Engineer: The target is an HTH HARE-type domain-containing protein from Bacteroidota: MKNLLKLHEAVAVVLLGKQNRTSTFEEIAQEIENRNLFPERKGGITLAEQIKLRTSISSSRYKHMFDFSKPNLLTLK

The starting nanobody is: QVQLVESGGGLVQPGGSLRLSCVDSRSVTNVFVSNWYRQAPGKERELVAALIAEVGARYADSVKGRFTISRDNAKNTVYLQMRDLKPEDTAVYYCNLLSDEDDDGFPWGQGTQVTVSS

A model of the two together, with the target as the first chain:
Amino acid sequence: MKNLLKLHEAVAVVLLGKQNRTSTFEEIAQEIENRNLFPERKGGITLAEQIKLRTSISSSRYKHMFDFSKPNLLTLK
Amino acid sequence: QVQLVESGGGLVQPGGSLRLSCVDSRSVTNVFVSNWYRQAPGKERELVAALIAEVGARYADSVKGRFTISRDNAKNTVYLQMRDLKPEDTAVYYCNLLSDEDDDGFPWGQGTQVTVSS
């Protein structure tokens, strides 16, 4: 019922496996779903949107871990 | 423990207005998304409105222009202002929040009944 990884941790796991530790929010979300890294969520928004909120908005606790490049690229620092 | 309490529902005639409230008893400070859902008898729960940090409000097409979502952070309260109500808006309404601490979302509350009938 409870996720093993927090969302930012699932994002980091995906990005560690990518060239230059960079991918799009949409591709990160797809891989998280394919690998079942964050199965329990209520939704209301897409997983890609939730990832952007968690990693890249000004109030995000985890903004320091990531670099956001418009329009949709995220890099693990 | 997180507890969301919905209120403000009731019986109203078509064309009427209601304002629903959702109180977050835990006083979570970093709410990224505030949602209102509704569930009519025999139907699945559906998203009605979302208030998304730094983006703004989104609405289901069926309520756009009639409903307004807002949040009063000082009161830890999310509102759904409903105007020009129609019989098809009849449902139990539920709120839910996403925060820094609760990526999974909050447990569902009991909801508040809205009935639009002549």

Analyst: All structures and binding outcomes here are computed, not measured.

Engineer: Numbering each chain sequentially, the first trial is N35D+L98I+G105F. In CDR1, N35 grazes target G43 and G44; in CDR3, L98 grazes target G43, I45 and Q50, and G105 target K42. Is this a gain or a loss for binding?

Analyst: A predicted loss, so the starting design stays as the reference, our best so far. No reliable binding pose emerges, leaving the responsible replacement unclear.

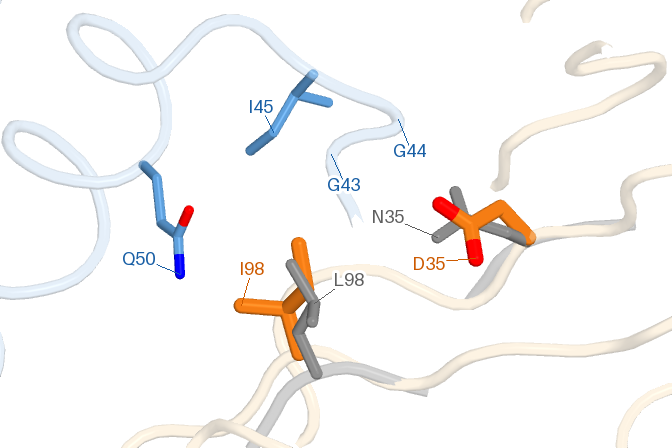
L98I and N35D near target G43, G44, I45 and Q50, with old side chains gray, new ones orange and target residues blue. Only one of the repeated predictions is pictured each time, with dashes for its possible hydrogen bonds; the discussion ignores those that don't recur across predictions.

Engineer: CDR2's I52 rests against target I45 and L53, while CDR3's D104 hydrogen-bonds to target N3 and the K42 backbone. Would you expect I52F+D104S to help?

Analyst: No, it is predicted to hinder engagement. The binder's placement becomes uncertain; an oversized ring or the removed negative charge could be responsible.

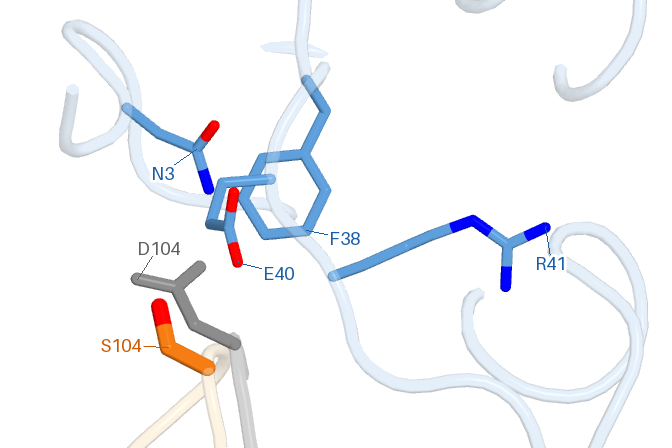
D104S beside target N3, F38, E40 and R41.

Engineer: Characterise I52L+A53V+D100E. Next to I52, binder A53 skims target L53 and I57. CDR3's D100 forms a salt bridge and backbone hydrogen bond with target R54 and leans on R61.

Analyst: Predicted binding is about unchanged, so the reference stays. L52 keeps only target I45, and V53 makes marginal contact. E100 keeps the backbone bond but exchanges the salt bridge and R61 contact for target S59. These conservative changes seem tolerated together.

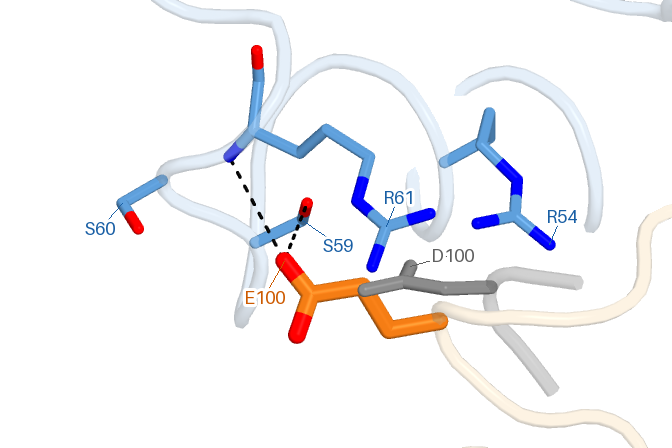
D100E with target R54, S59, S60 and R61.

Engineer: Would A53L+S99A be a gain or a loss? A53 has only those light contacts, and CDR3's S99 bonds through its backbone to target R54.

Analyst: A large predicted gain, making this the reference. Neither new residue holds a steady contact. Elsewhere, binder V33 and A50 settle against target G44 and N35 bonds to the target's K42 backbone, while framework Y37 and W108 release target G44 and K42 respectively. The benefit may be indirect, through loop shape.

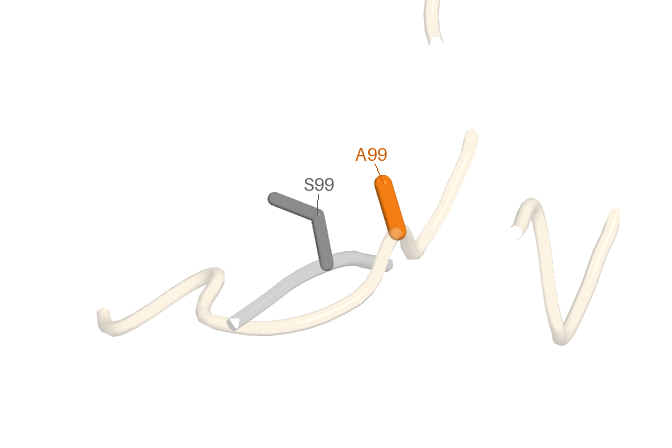
S99A, with no target residue close enough to draw.

Engineer: Should N96D+D103E+F106P in CDR3 help? N96 lies against target K42 and bonds to its backbone. D103 contacts target N3, K6, L7 and F38 and pairs with R54; F106 rests on target M1 and E40.

Analyst: Yes, it is predicted to help, and becomes the reference. D96 forms a salt bridge with target K42, E103 lies against target K6 and hydrogen-bonds to Y62, and P106 has no lasting contact. Binder N30 also gains a bond to the target's S58 backbone. Charge pairing at K42 plausibly contributes, though no replacement is isolated.

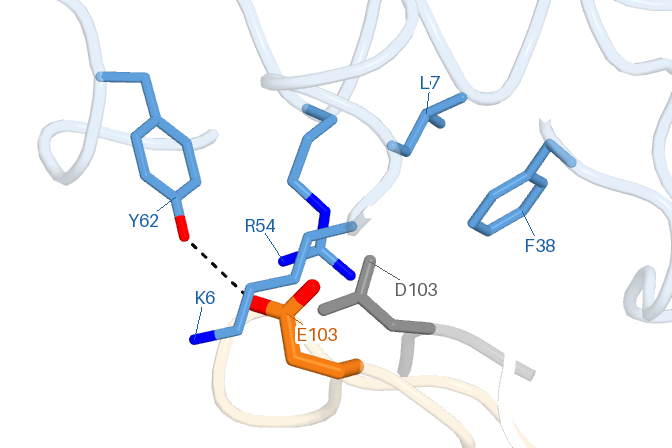
D103E among target K6, L7, F38, R54 and Y62.

Engineer: Characterise N35S+D96Y. N35 now bonds to the target's G43 backbone, and D96 has that salt bridge.

Analyst: Greatly impaired binding is predicted. S35 loses steady contact, and Y96 merely rests on target K42. Tyrosine offers lysine no countercharge, and serine may be too short to reach the backbone.

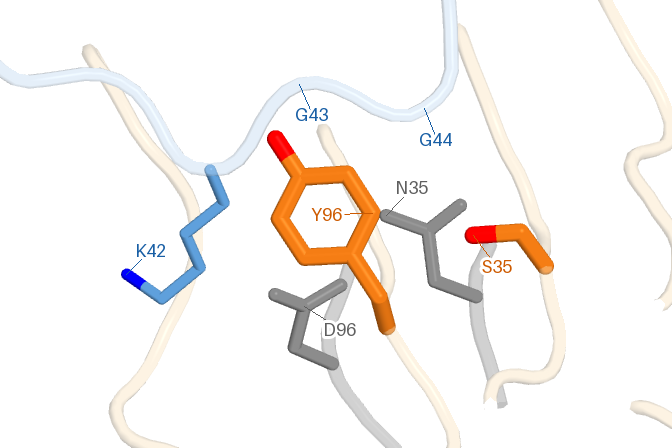
D96Y and N35S beside target K42, G43 and G44.

Engineer: Is F32L+D96N+E101W a gain or a loss? CDR1's F32 sits against target L53, R54 and S58, D96 pairs with target K42, and CDR3's E101 brushes target R61.

Analyst: A large predicted loss, without a dependable pose. Removing an aromatic ring and acidic groups facing a basic surface could both matter.

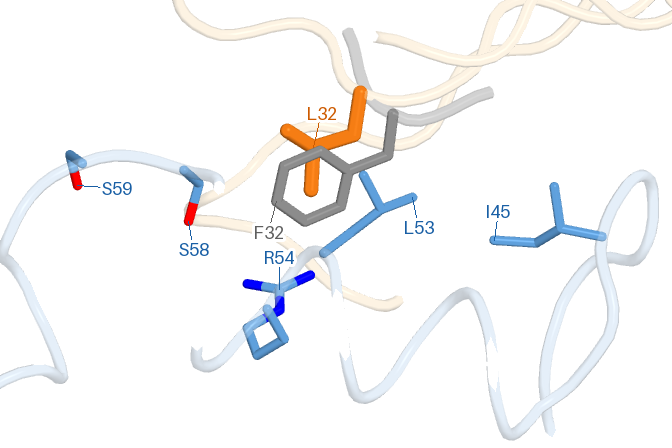
F32L with target I45, L53, R54, S58 and S59.

Engineer: Would N35Y+D96S+E101S help, at the positions meeting target G43, K42 and R61 respectively?

Analyst: No, modelled engagement worsens, and the pose shifts. Y35 rests on target G44, S96 hydrogen-bonds to target K42, and S101 grazes target R54 and R61. A neutral hydrogen bond may be a poor substitute for the salt bridge.

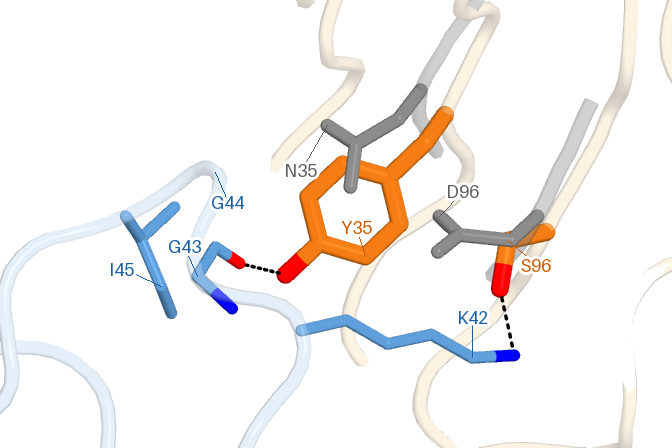
N35Y and D96S along target K42, G43, G44 and I45.

Engineer: Characterise A50T+L97I+A99K. CDR2's A50 nestles against target G44; CDR3's L97 and A99 skim target K42 and R54 respectively.

Analyst: Predicted binding is much poorer. T50 only brushes target G44 and I45, I97 has no stable contact, and K99 still skims target R54. Branched threonine may fit poorly against the glycine, and lysine may repel the arginine.

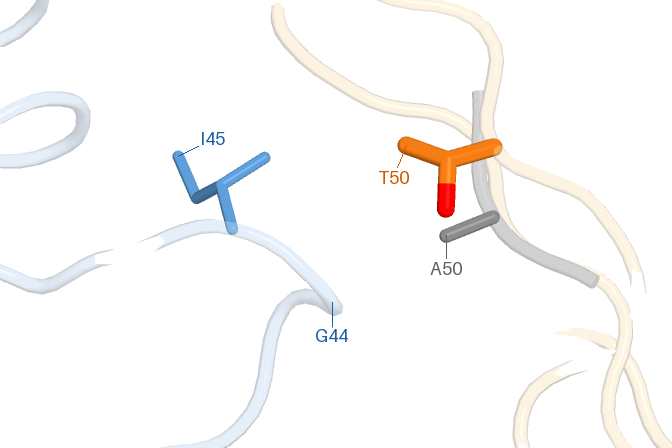
A50T beside target G44 and I45.

Engineer: Binder F32 and L53 both lean on the target's own L53, in a helix. Would F32H+L53Q be a gain or a loss?

Analyst: A large computed loss, with no trustworthy placement. Both replacements add polarity, which probably suits this hydrophobic patch badly.

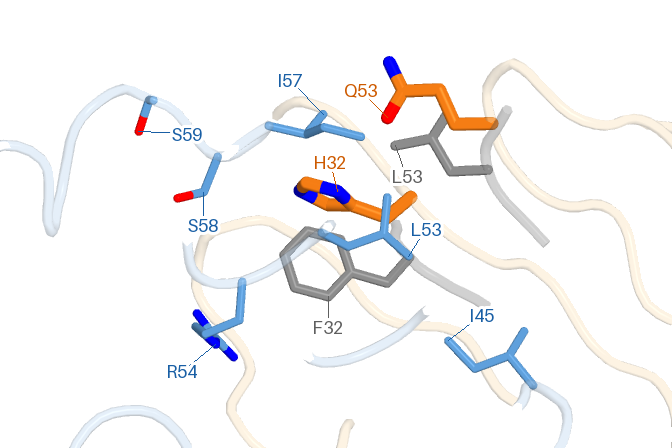
F32H and L53Q near target I45, L53, R54 and I57.

Engineer: Would you expect F32L+E54G to help? F32 covers target L53, R54 and S58, and CDR2's E54 lies against target I57.

Analyst: No, it is expected to hinder engagement severely. L32 retains only target L53, G54 makes no steady contact, and binder D104 loses its salt bridge to target K2. Smaller side chains probably leave the helix less well covered.

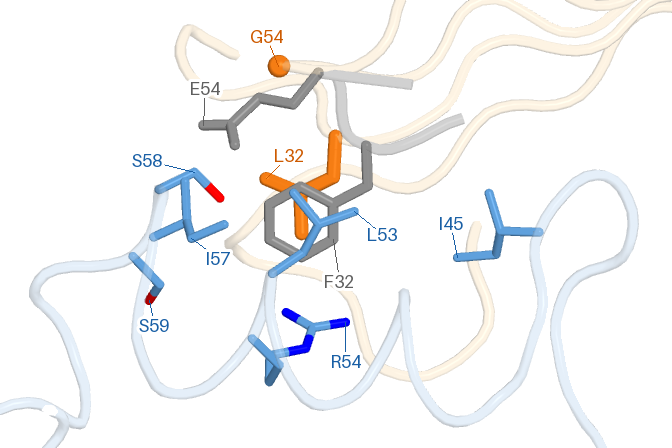
F32L and E54G with target L53, R54, I57 and S58.

Engineer: Characterise E101D+E103D, which shortens both acids. E101 brushes target R61, while E103 meets target K6 and Y62.

Analyst: Sharply impaired binding is predicted. Yet D101 forms a salt bridge with target R61, and D103 pairs with target R54 and contacts L7 and F38. Meanwhile binder N30, V55 and L98 lose target S58, E49 and K42 respectively. The new charge pairs may come at the expense of the wider fit.

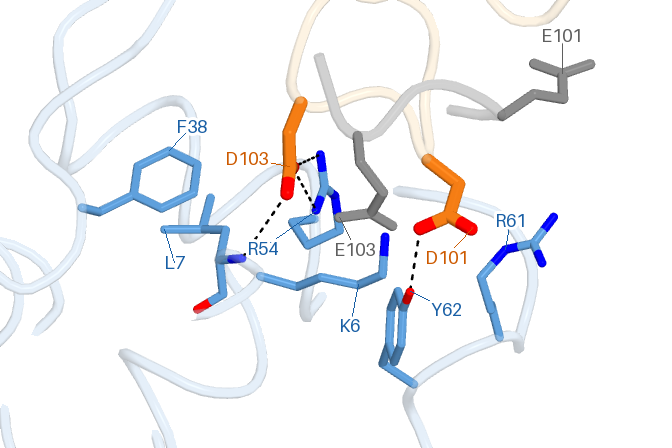
E103D and E101D among target K6, L7, F38, R54, R61 and Y62.

Engineer: Is V33M+I52M+L97D a gain or a loss? CDR1's V33 rests on target I45, I52 on target G44 and I45, and L97 grazes target K42.

Analyst: A large predicted loss, in a different pose. M33 meets target L53, M52 meets target I57, and D97 has no persistent partner. Long methionines may fit the I45 loop less snugly, though the new charge could also be disruptive.

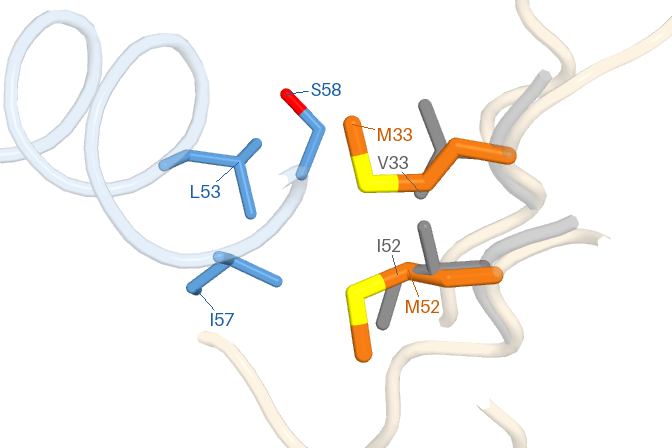
V33M and I52M near target L53, I57 and S58, with the old binder laid onto the new pose.

Engineer: Should A99E+D100Q help? A99 skims target R54. D100 now has salt bridges and backbone hydrogen bonds to target R54 and R61, and also bonds to S59.

Analyst: No, predicted engagement falls steeply. E99 still only skims target R54, and Q100 keeps just its backbone bond to that arginine. Binder E101 picks up a salt bridge with target R61, but neighbouring acids apparently cannot stand in for one at position 100.

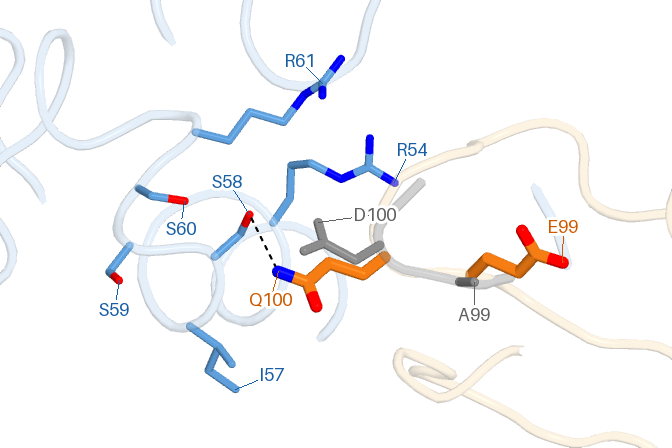
D100Q and A99E beside target R54, S59 and R61.

Engineer: Characterise F32L+D100T, changing the ring on the target helix and the acid between those arginines.

Analyst: Computed binding is heavily impaired, and no credible pose appears. Reduced packing and lost charge are both plausible causes.

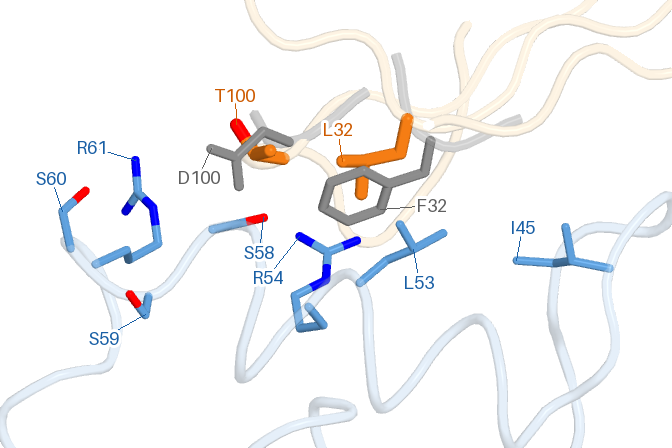
D100T and F32L with target L53, R54, S59 and R61.

Engineer: Would L53P+L98I be a gain or a loss? Binder L53 touches target L53, and L98 now lies against target K42 and Q50.

Analyst: A large predicted loss, with the placement unresolved. Proline may distort CDR2, and isoleucine's branching near the backbone may not suit CDR3.

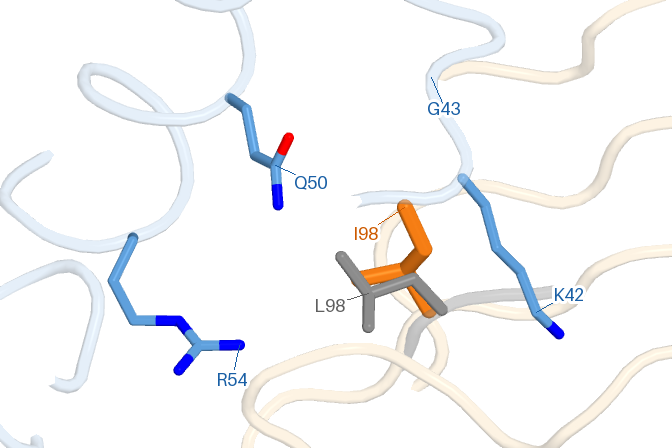
L98I near target K42, G43, Q50 and R54.

Engineer: Would F32L+V33A help? F32 sits on target L53, R54 and S58, and V33 on target I45.

Analyst: No, it is predicted to hinder engagement greatly. L32 keeps target L53 and R54 but loses S58, and A33 hardly reaches target I45. Trimming both side chains probably loosens the hydrophobic packing.

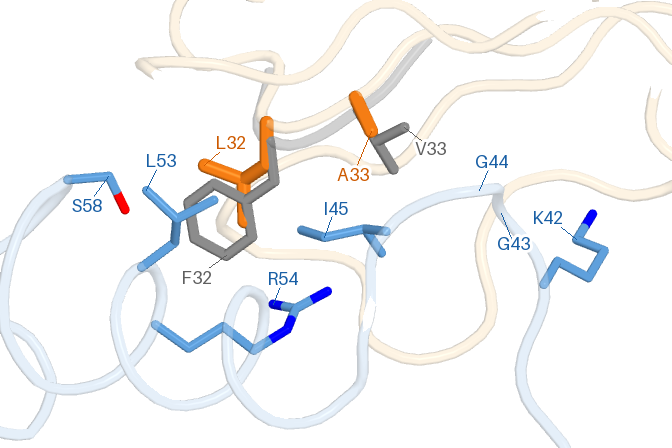
F32L and V33A with target I45, L53, R54 and S58.

Engineer: Which design is best overall?

Analyst: The one carrying A53L+S99A and N96D+D103E+F106P. Its predicted binding is far better than the starting design's, with moderate confidence in the modelled interface: QVQLVESGGGLVQPGGSLRLSCVDSRSVTNVFVSNWYRQAPGKERELVAALILEVGARYADSVKGRFTISRDNAKNTVYLQMRDLKPEDTAVYYCDLLADEDEDGPPWGQGTQVTVSS

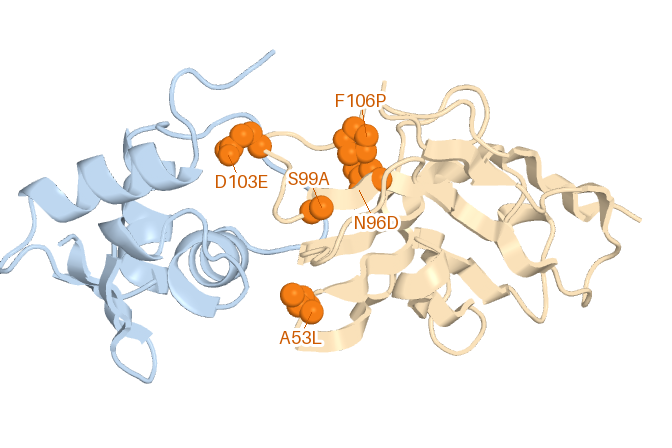
The final complex, with the target pale blue, the binder pale orange and side chains that differ from the start as orange spheres.

Engineer: What does this target want from a binder?

Analyst: The predictions favor hydrophobic packing flanked by well-placed acids, though replacements always come in groups, so individual preferences are inferences. The target's L53 helix suits an aromatic F32 and a leucine at binder position 53. Its G43 to I45 loop suits compact V33 and I52, a small A50 and a hydrogen bond from N35.

In CDR3, they favor D96 for target K42, an acid at 100 for target R54 and R61, and D104 for target K2. They also prefer the longer E103 by target K6 and Y62, leucine at 98 and a small, neutral residue at 99.

They argue against shrinking F32, making the hydrophobic contacts polar, crowding the glycine loop or neutralising positions 96 and 100. Even added salt bridges can accompany poorer predicted binding when contacts elsewhere slip.